# A nanobody against a Leptocylindrus fatty-acid binding domain protein

An alanine on a target helix sits at the centre of this site, where its small side chain leaves room for aromatic rings from the binder to gather. The target is a cytosolic fatty-acid binding protein domain-containing protein from Leptocylindrus, and the binder is a nanobody (VHH). Structures and outcomes alike are computed predictions, with no assay behind them.

Target sequence: MTIEPTSSGAEASAGAEPRTCLNGVWKLDKTRGEPSMRGYLEVMGVDGLAIEAHEKGERDVDTLHHILLTGDTYRVKKTSRVNNLQEEFALGKETLTTLADGNRQKKTLVESENNTTVRICTHMPTVNGAAEVTDVKTLVHEDNGRVCMHQELIIKNLNNGKTKVTRRWFTPSSLTPEISFQNQDAGVLSI

Starting nanobody: EVQLLESGGGLVQPGGSLRLSCAASGRTPSNLVMGWFRQAPGKGREFVATIFWSYDAAYYGDSVKGRFTISRDNSKNTAYLQMNSLRAEDTAVYYCAADTDFDPFFLNPRAYYYWGQGTQVTVSS

Computed backbone of the complex, before any changes:
Amino acid sequence: MTIEPTSSGAEASAGAEPRTCLNGVWKLDKTRGEPSMRGYLEVMGVDGLAIEAHEKGERDVDTLHHILLTGDTYRVKKTSRVNNLQEEFALGKETLTTLADGNRQKKTLVESENNTTVRICTHMPTVNGAAEVTDVKTLVHEDNGRVCMHQELIIKNLNNGKTKVTRRWFTPSSLTPEISFQNQDAGVLSI
Amino acid sequence: EVQLLESGGGLVQPGGSLRLSCAASGRTPSNLVMGWFRQAPGKGREFVATIFWSYDAAYYGDSVKGRFTISRDNSKNTAYLQMNSLRAEDTAVYYCAADTDFDPFFLNPRAYYYWGQGTQVTVSS
Repeated sequence: MTIEPTSSGAEASAGAEPRTCLNGVWKLDKTRGEPSMRGYLEVMGVDGLAIEAHEKGERDVDTLHHILLTGDTYRVKKTSRVNNLQEEFALGKETLTTLADGNRQKKTLVESENNTTVRICTHMPTVNGAAEVTDVKTLVHEDNGRVCMHQELIIKNLNNGKTKVTRRWFTPSSLTPEISFQNQDAGVLSI
Repeated sequence: EVQLLESGGGLVQPGGSLRLSCAASGRTPSNLVMGWFRQAPGKGREFVATIFWSYDAAYYGDSVKGRFTISRDNSKNTAYLQMNSLRAEDTAVYYCAADTDFDPFFLNPRAYYYWGQGTQVTVSS
């Protein structure tokens, strides 16, 4: 199934490359929104030592999301010093992904509208119990003519009902998407 | 496809030192995570230390902080655990563990796929 971009993403002149869909490489804007994953990790029940490790691993290195929506598939590669995972999902179907212990499986449902919004719903059987994660990525046209990607990330810890909404912003990167699929074990966290 | 070979265990008196080694072989990526867990009789595996290859950072469990040091030798894909000021309560089988990516639950043994067979450390007078 082919997903068409929204009309709000009309292509600009040949000199500039304004994006009309989410496809491409996106760089985390650490000056805007809530770039830190601390709150998300706290709700997931991650130990403070591990949260510090994650923050240190992301320091001074770009966090990149490579996104390709083609036909009825969503391919994503996330890179930072603490993330180097690649995943592929069939749109509209649950995907089971085996976690690092070789046994537990997360369940992911990905839906997209017009290649400008992707909603990723994940049931995550963490070592601290199950969590539900909703990740909504949206192409946003700003008043200055720039295009950004907004991520609204919602986690709910199913053991205690705690939730956290984390809102991150990404800017276009001129890098070419590097999505070569060799599926490796996905970690518990692939944000 | 990663295999772990531990060495360096043994018998030592309280206050003494030991150095454990864990050599990783096979396809070892640049983002290797290696760590140590220990298991005393009748107990679960306790987090000891972890080192992250990609940014050369080490993290320690509360019970060993200040006494143990984890380090690495990239040329040998080997992690070392220098254990100083050993105490009777450090007596355990020490297991090397590894993974090929960051997992925020790295203090939990269920976050690791690759394991060594363990090496005995006994601290006794």

Numbering runs sequentially along each chain and follows no antibody scheme. Each step changes the parent, meaning the best design so far, and a change is carried forward only if its variant beats that parent. Changed positions always belong to the binder.

## CDR3 and the target loops

Step 1 changes F to W at position 105, where the phenylalanine rests against target M44, V46, T126, V127 and N128. The binder bearing this change is predicted to underperform the parent by far. No reliable pose emerges; the larger ring may not fit with the surrounding binder residues as they stand.

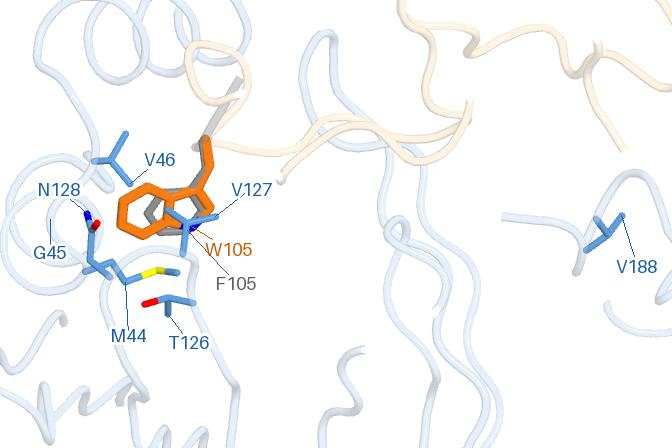
F to W at position 105 near target M44, V46 and V127, with the old side chain gray, the new one orange and target residues blue. Here and below, any dashes link polar atoms that lie close in one sampled model; the text follows the consensus of the predictions, so the two can differ.

Step 2 combines D to E at position 101, F to Q at 106 and R to M at 110. Binder D101 grazes target V82 through L85, and F106 lies on the helix at A50 and A53. Binder R110 forms a salt bridge with the target's own D101 and sits against the like-charged target R104. Predicted affinity stands far below the parent's, and the pose is uncertain. Losing the ring or the salt bridge could contribute, but the changes cannot be separated here.

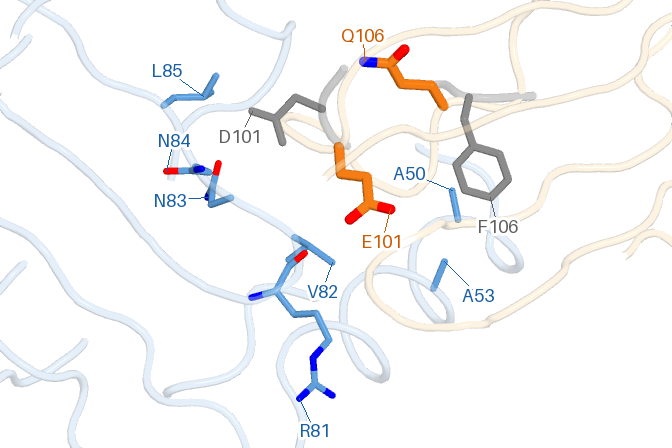
The changes at 101 and 106, laid onto the parent's pose near target A50, A53 and R81 through L85.

Step 3 makes D to E at position 101 alone, lengthening the side chain that brushes target V82 through L85. Its computed standing is far behind the parent, with no dependable pose. Such light contact does not explain the loss, so the aspartate may help shape CDR3.

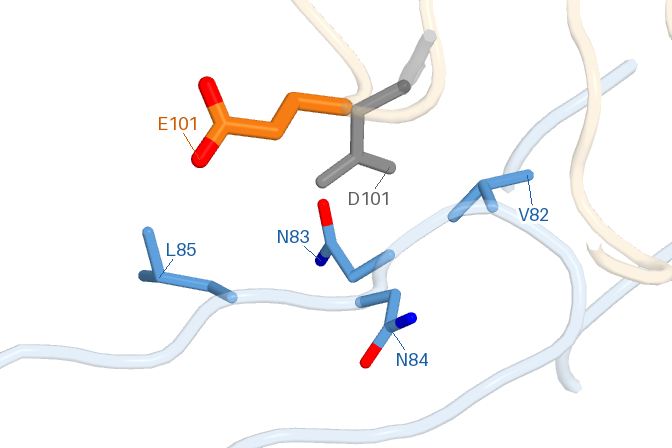
D to E at position 101 beside target V82 through L85.

Step 4 changes F to N at positions 102 and 106, and R to Q at 110. The rings cover target A50, A53, H54 and V82, while the arginine pairs with target D101. With these changes, the binder is predicted to bind much more loosely and finds no settled pose. Polar amides are probably poor partners for this largely nonpolar patch, though the lost charge may also matter.

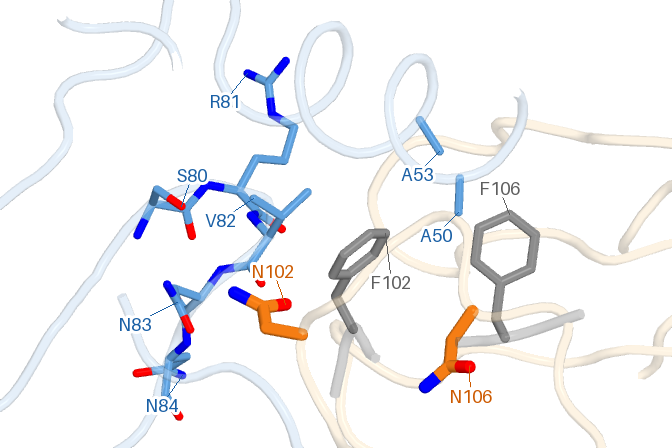
F to N at positions 102 and 106, laid onto the parent's pose near target A50, A53 and V82.

Step 5 changes N to L at position 108, which touches target V127. The leucine variant is predicted to fall far short of the parent, and its placement is unresolved. Leucine beside valine looks reasonable chemically, so this loop position may need a smaller or more polar side chain.

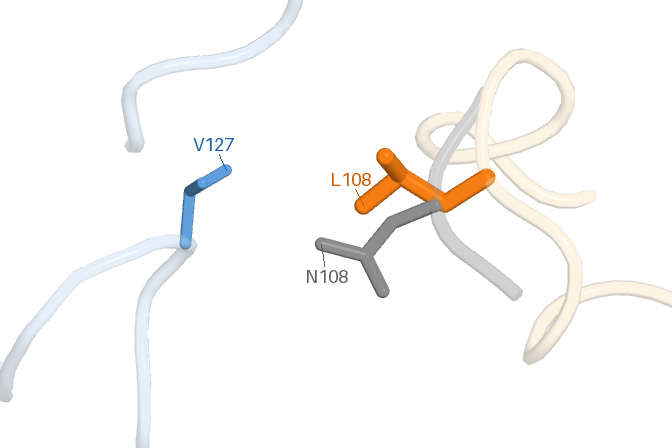
N to L at position 108 beside target V127.

## The helix face and its flanks

Step 6 changes Y to G at position 55, Y to S at 59 and D to S at 101. In CDR2, Y55 hydrogen-bonds to the backbone of target A53 and lies against K56, G57, R81 and V82, while Y59 covers L49 and A53. Binder D101 only skims target V82 through L85. Modelled affinity ends up far below the parent's, without a trustworthy pose. Removing both rings probably strips much of the packing from the helix, although position 101 may share the blame.

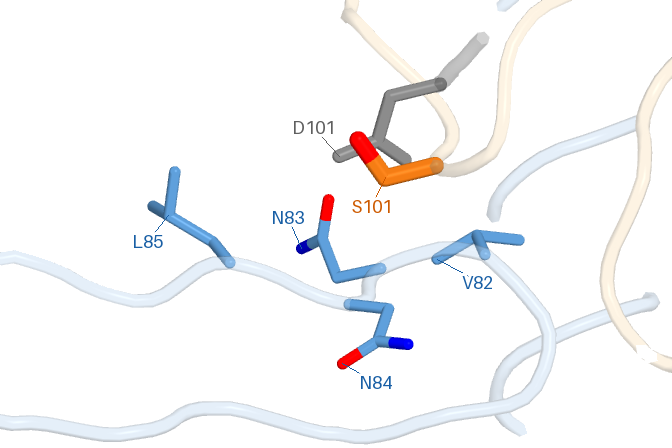
D to S at position 101 beside target V82 through L85.

Step 7 changes R to Y at position 110, the residue that pairs with target D101 and leans on R104. The prediction puts this variant far behind the parent and yields no clear pose. Tyrosine removes the repulsion from R104 but also the salt bridge, which may be the larger effect.

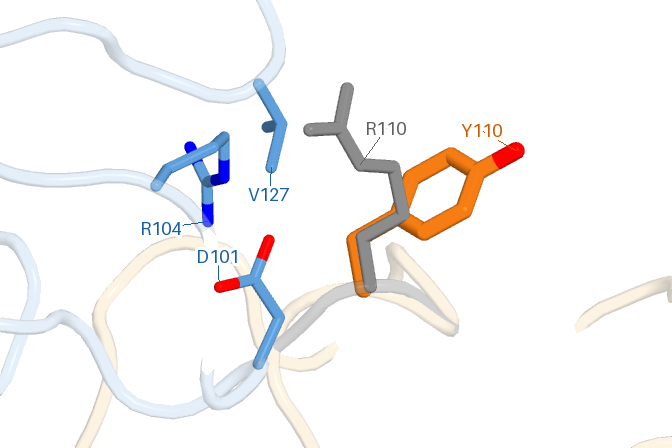
R to Y at position 110, laid onto the parent's pose near target D101, R104 and V127.

Step 8 changes Y to D at position 59, whose ring lies on target L49 and A53. Once aspartate is in place, the binder is expected to hold the target far more weakly, and no pose is reliable. A short carboxylate likely suits these nonpolar residues poorly, and nearby target E52 could repel it.

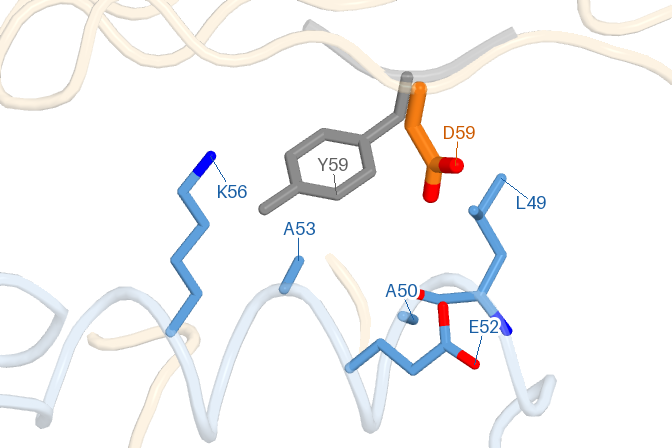
Y to D at position 59, laid onto the parent's pose near target L49, E52 and A53.

Step 9 changes Y to F at position 55, P to L at 104 and F to W at 105. Y55 spans the helix and the R81–V82 loop, with a hydrogen bond to the backbone of target A53. P104 touches target L41 and V46, and F105 lies between the target's V46 and V127 loops. The binder bearing this trio is predicted to outperform the parent, and it becomes the new parent.

F55 gives up the hydrogen bond but keeps its packing, L104 additionally reaches target H54, and W105 narrows its contacts to V46 and V127. Binder Y59 gains target E52. Binder S54 loses its bond to the backbone of R81, N108 leaves V127, and R110 moves away from the charge of R104. Since tryptophan alone does badly in step 1, its effect seems to depend on the accompanying changes. Leucine may loosen the loop enough to seat it, but no single change can take the credit.

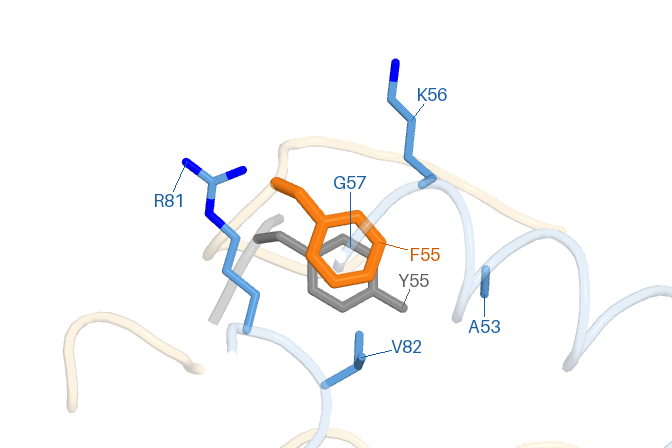
Y to F at position 55 among target A53, K56, G57, R81 and V82.

## The aromatic core and the loop behind it

Step 10 changes A to G at position 111, which has no lasting contact with the target. Predicted affinity stands far below that of the parent, with no convincing pose. Contacts do not account for this; glycine may make CDR3 too flexible.

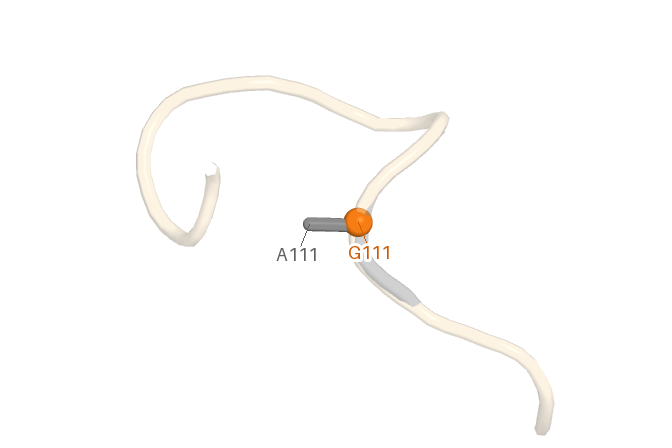
A to G at position 111, laid onto the parent's pose, with no target residue close enough to draw.

Step 11 changes F to V at position 52, S to I at 54 and F to W at 102. F52 grazes target A53, S54 touches R81 and hydrogen-bonds to it through its own backbone, and F102 sits on A53, H54 and V82. This set is computed to trail the parent by a wide margin, and its pose is undetermined. Isoleucine and tryptophan may crowd the site, or valine may leave a gap.

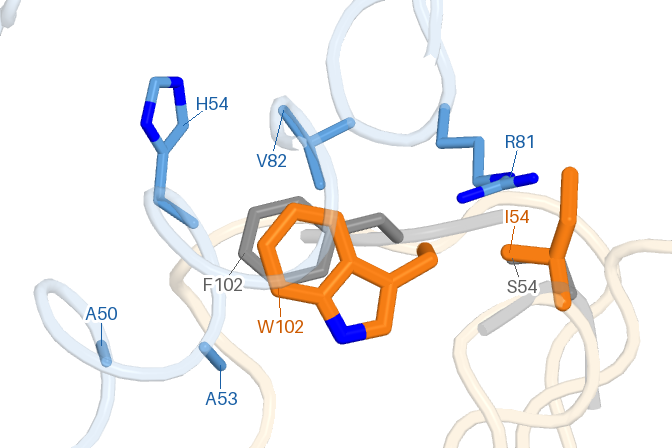
The changes at 54 and 102, laid onto the parent's pose near target A53, H54, R81 and V82.

Step 12 changes F to Q at position 55, F to T at 102 and L to Y at 104. The two rings lie between the target helix and V82, and the leucine touches L41, V46 and H54. With these changes, the binder is predicted to bind more loosely, and in a different pose. Q55 hydrogen-bonds to the backbone of target N83 and touches N84, while T102 has no stable contact. Y104 keeps the leucine's partners and also bonds to N83. The new hydrogen bonds apparently do not repay the lost aromatic packing.

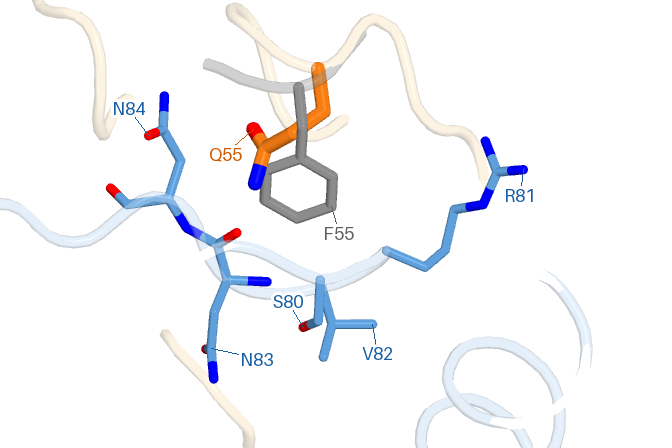
F to Q at position 55 near target S80 through N84, with the parent laid onto the new pose.

## The rim of the interface

Step 13 changes N to S at position 108, which in this parent makes no lasting target contact. The serine variant is predicted to outperform the parent and replaces it. Serine makes no lasting contact either, and binder F55 loses its touch on target A53, so contacts do not explain the gain. Together with step 5, this suggests that the loop prefers a small polar residue here.

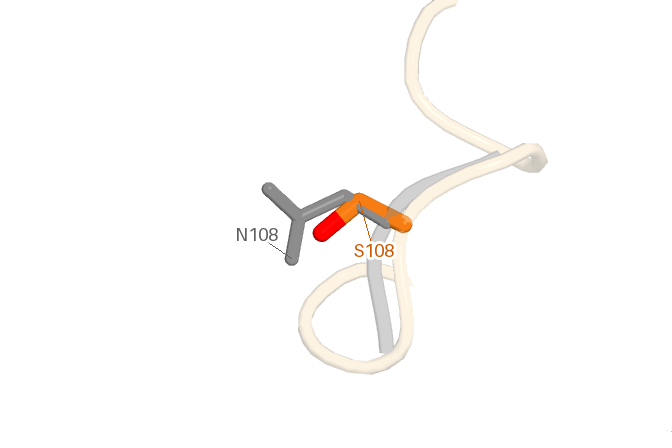
N to S at position 108, with no target residue close enough to draw.

Step 14 changes V to T at position 33 in CDR1, D to E at 101 and Y to D at 113. Binder D101 brushes target N84, and the other two have no persistent contact in this parent. Modelled affinity stands below the parent's. The contacts at these positions stay the same, so the cause may lie within the binder.

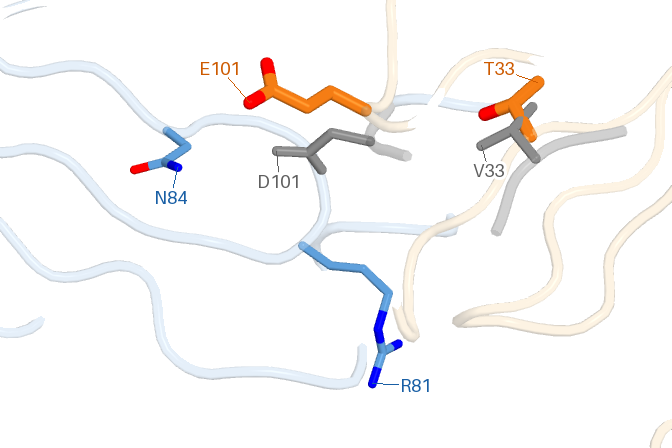
The changes at 33 and 101, with target R81 and N84.

Step 15 changes D to E at position 101, A to G at 111 and Y to W at 112. Of these, only D101 reaches the target, lightly, at N84. The set's computed standing is behind the parent, even though binder L104 gains a contact with target A50. The first two changes each hurt alone in earlier parents, so either could be responsible.

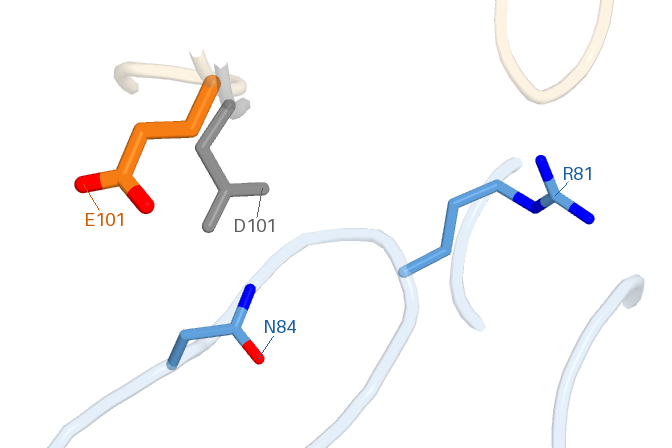
D to E at position 101 near target R81 and N84.

Step 16 makes Y to D at position 113 alone, where the tyrosine no longer holds a steady contact with the target. Once it is adopted, the binder is predicted to bind more loosely. Aspartate makes no contact either, so the ring may instead support the base of CDR3.

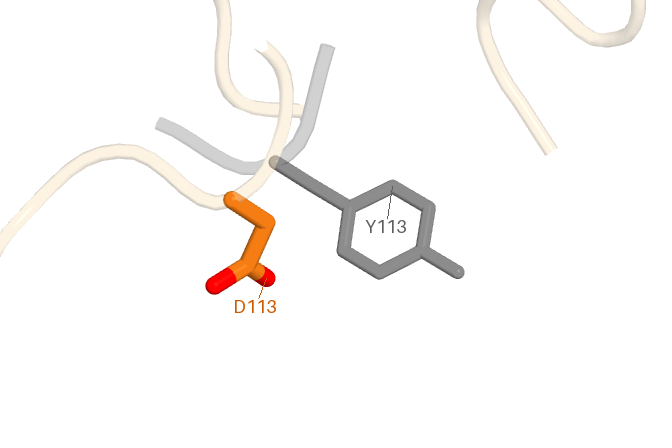
Y to D at position 113, with no target residue close enough to draw.

Step 17 changes D to P at position 101, which just reaches target N84. The proline variant is predicted to underperform the parent by far and has no reliable pose. Proline removes the charge and constrains the backbone, and the result again suggests a structural role for the aspartate.

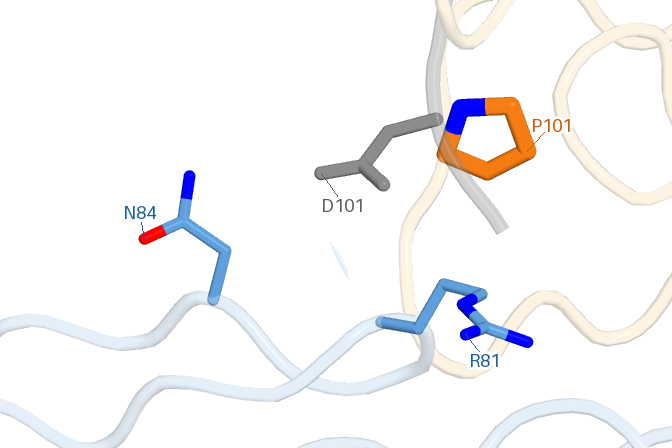
D to P at position 101, laid onto the parent's pose near target R81 and N84.

## What the target wants

The best design comes from step 13 and carries F55, L104, W105 and S108. It is predicted to bind far better than the start, with moderate confidence in the modelled interface.

Final nanobody: EVQLLESGGGLVQPGGSLRLSCAASGRTPSNLVMGWFRQAPGKGREFVATIFWSFDAAYYGDSVKGRFTISRDNSKNTAYLQMNSLRAEDTAVYYCAADTDFDLWFLSPRAYYYWGQGTQVTVSS

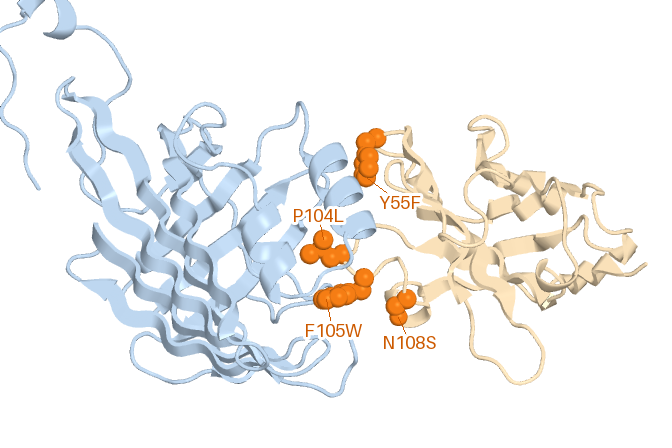
The final complex, with the target pale blue, the binder pale orange and the side chains that differ from the start as orange spheres.

The predictions favor a mostly nonpolar, aromatic surface over the target helix from L49 to G57 and the neighbouring V82. Binder F55, Y59, F102 and F106 supply the rings, and L107 adds packing at target D47, L49 and A50. Binder L104 and W105 cover target L41, V46 and V127, with tryptophan favored only alongside F55 and L104.

Around this core, the predictions favor serine at 108 and keeping binder D101, A111 and Y113, although these touch the target little or not at all. Arginine at 110 also fares better than the alternatives tried, though the final model shows it near target R104 without the original salt bridge. They disfavor small or polar replacements for the core rings, leucine at 108, and glycine at 111 or proline at 101.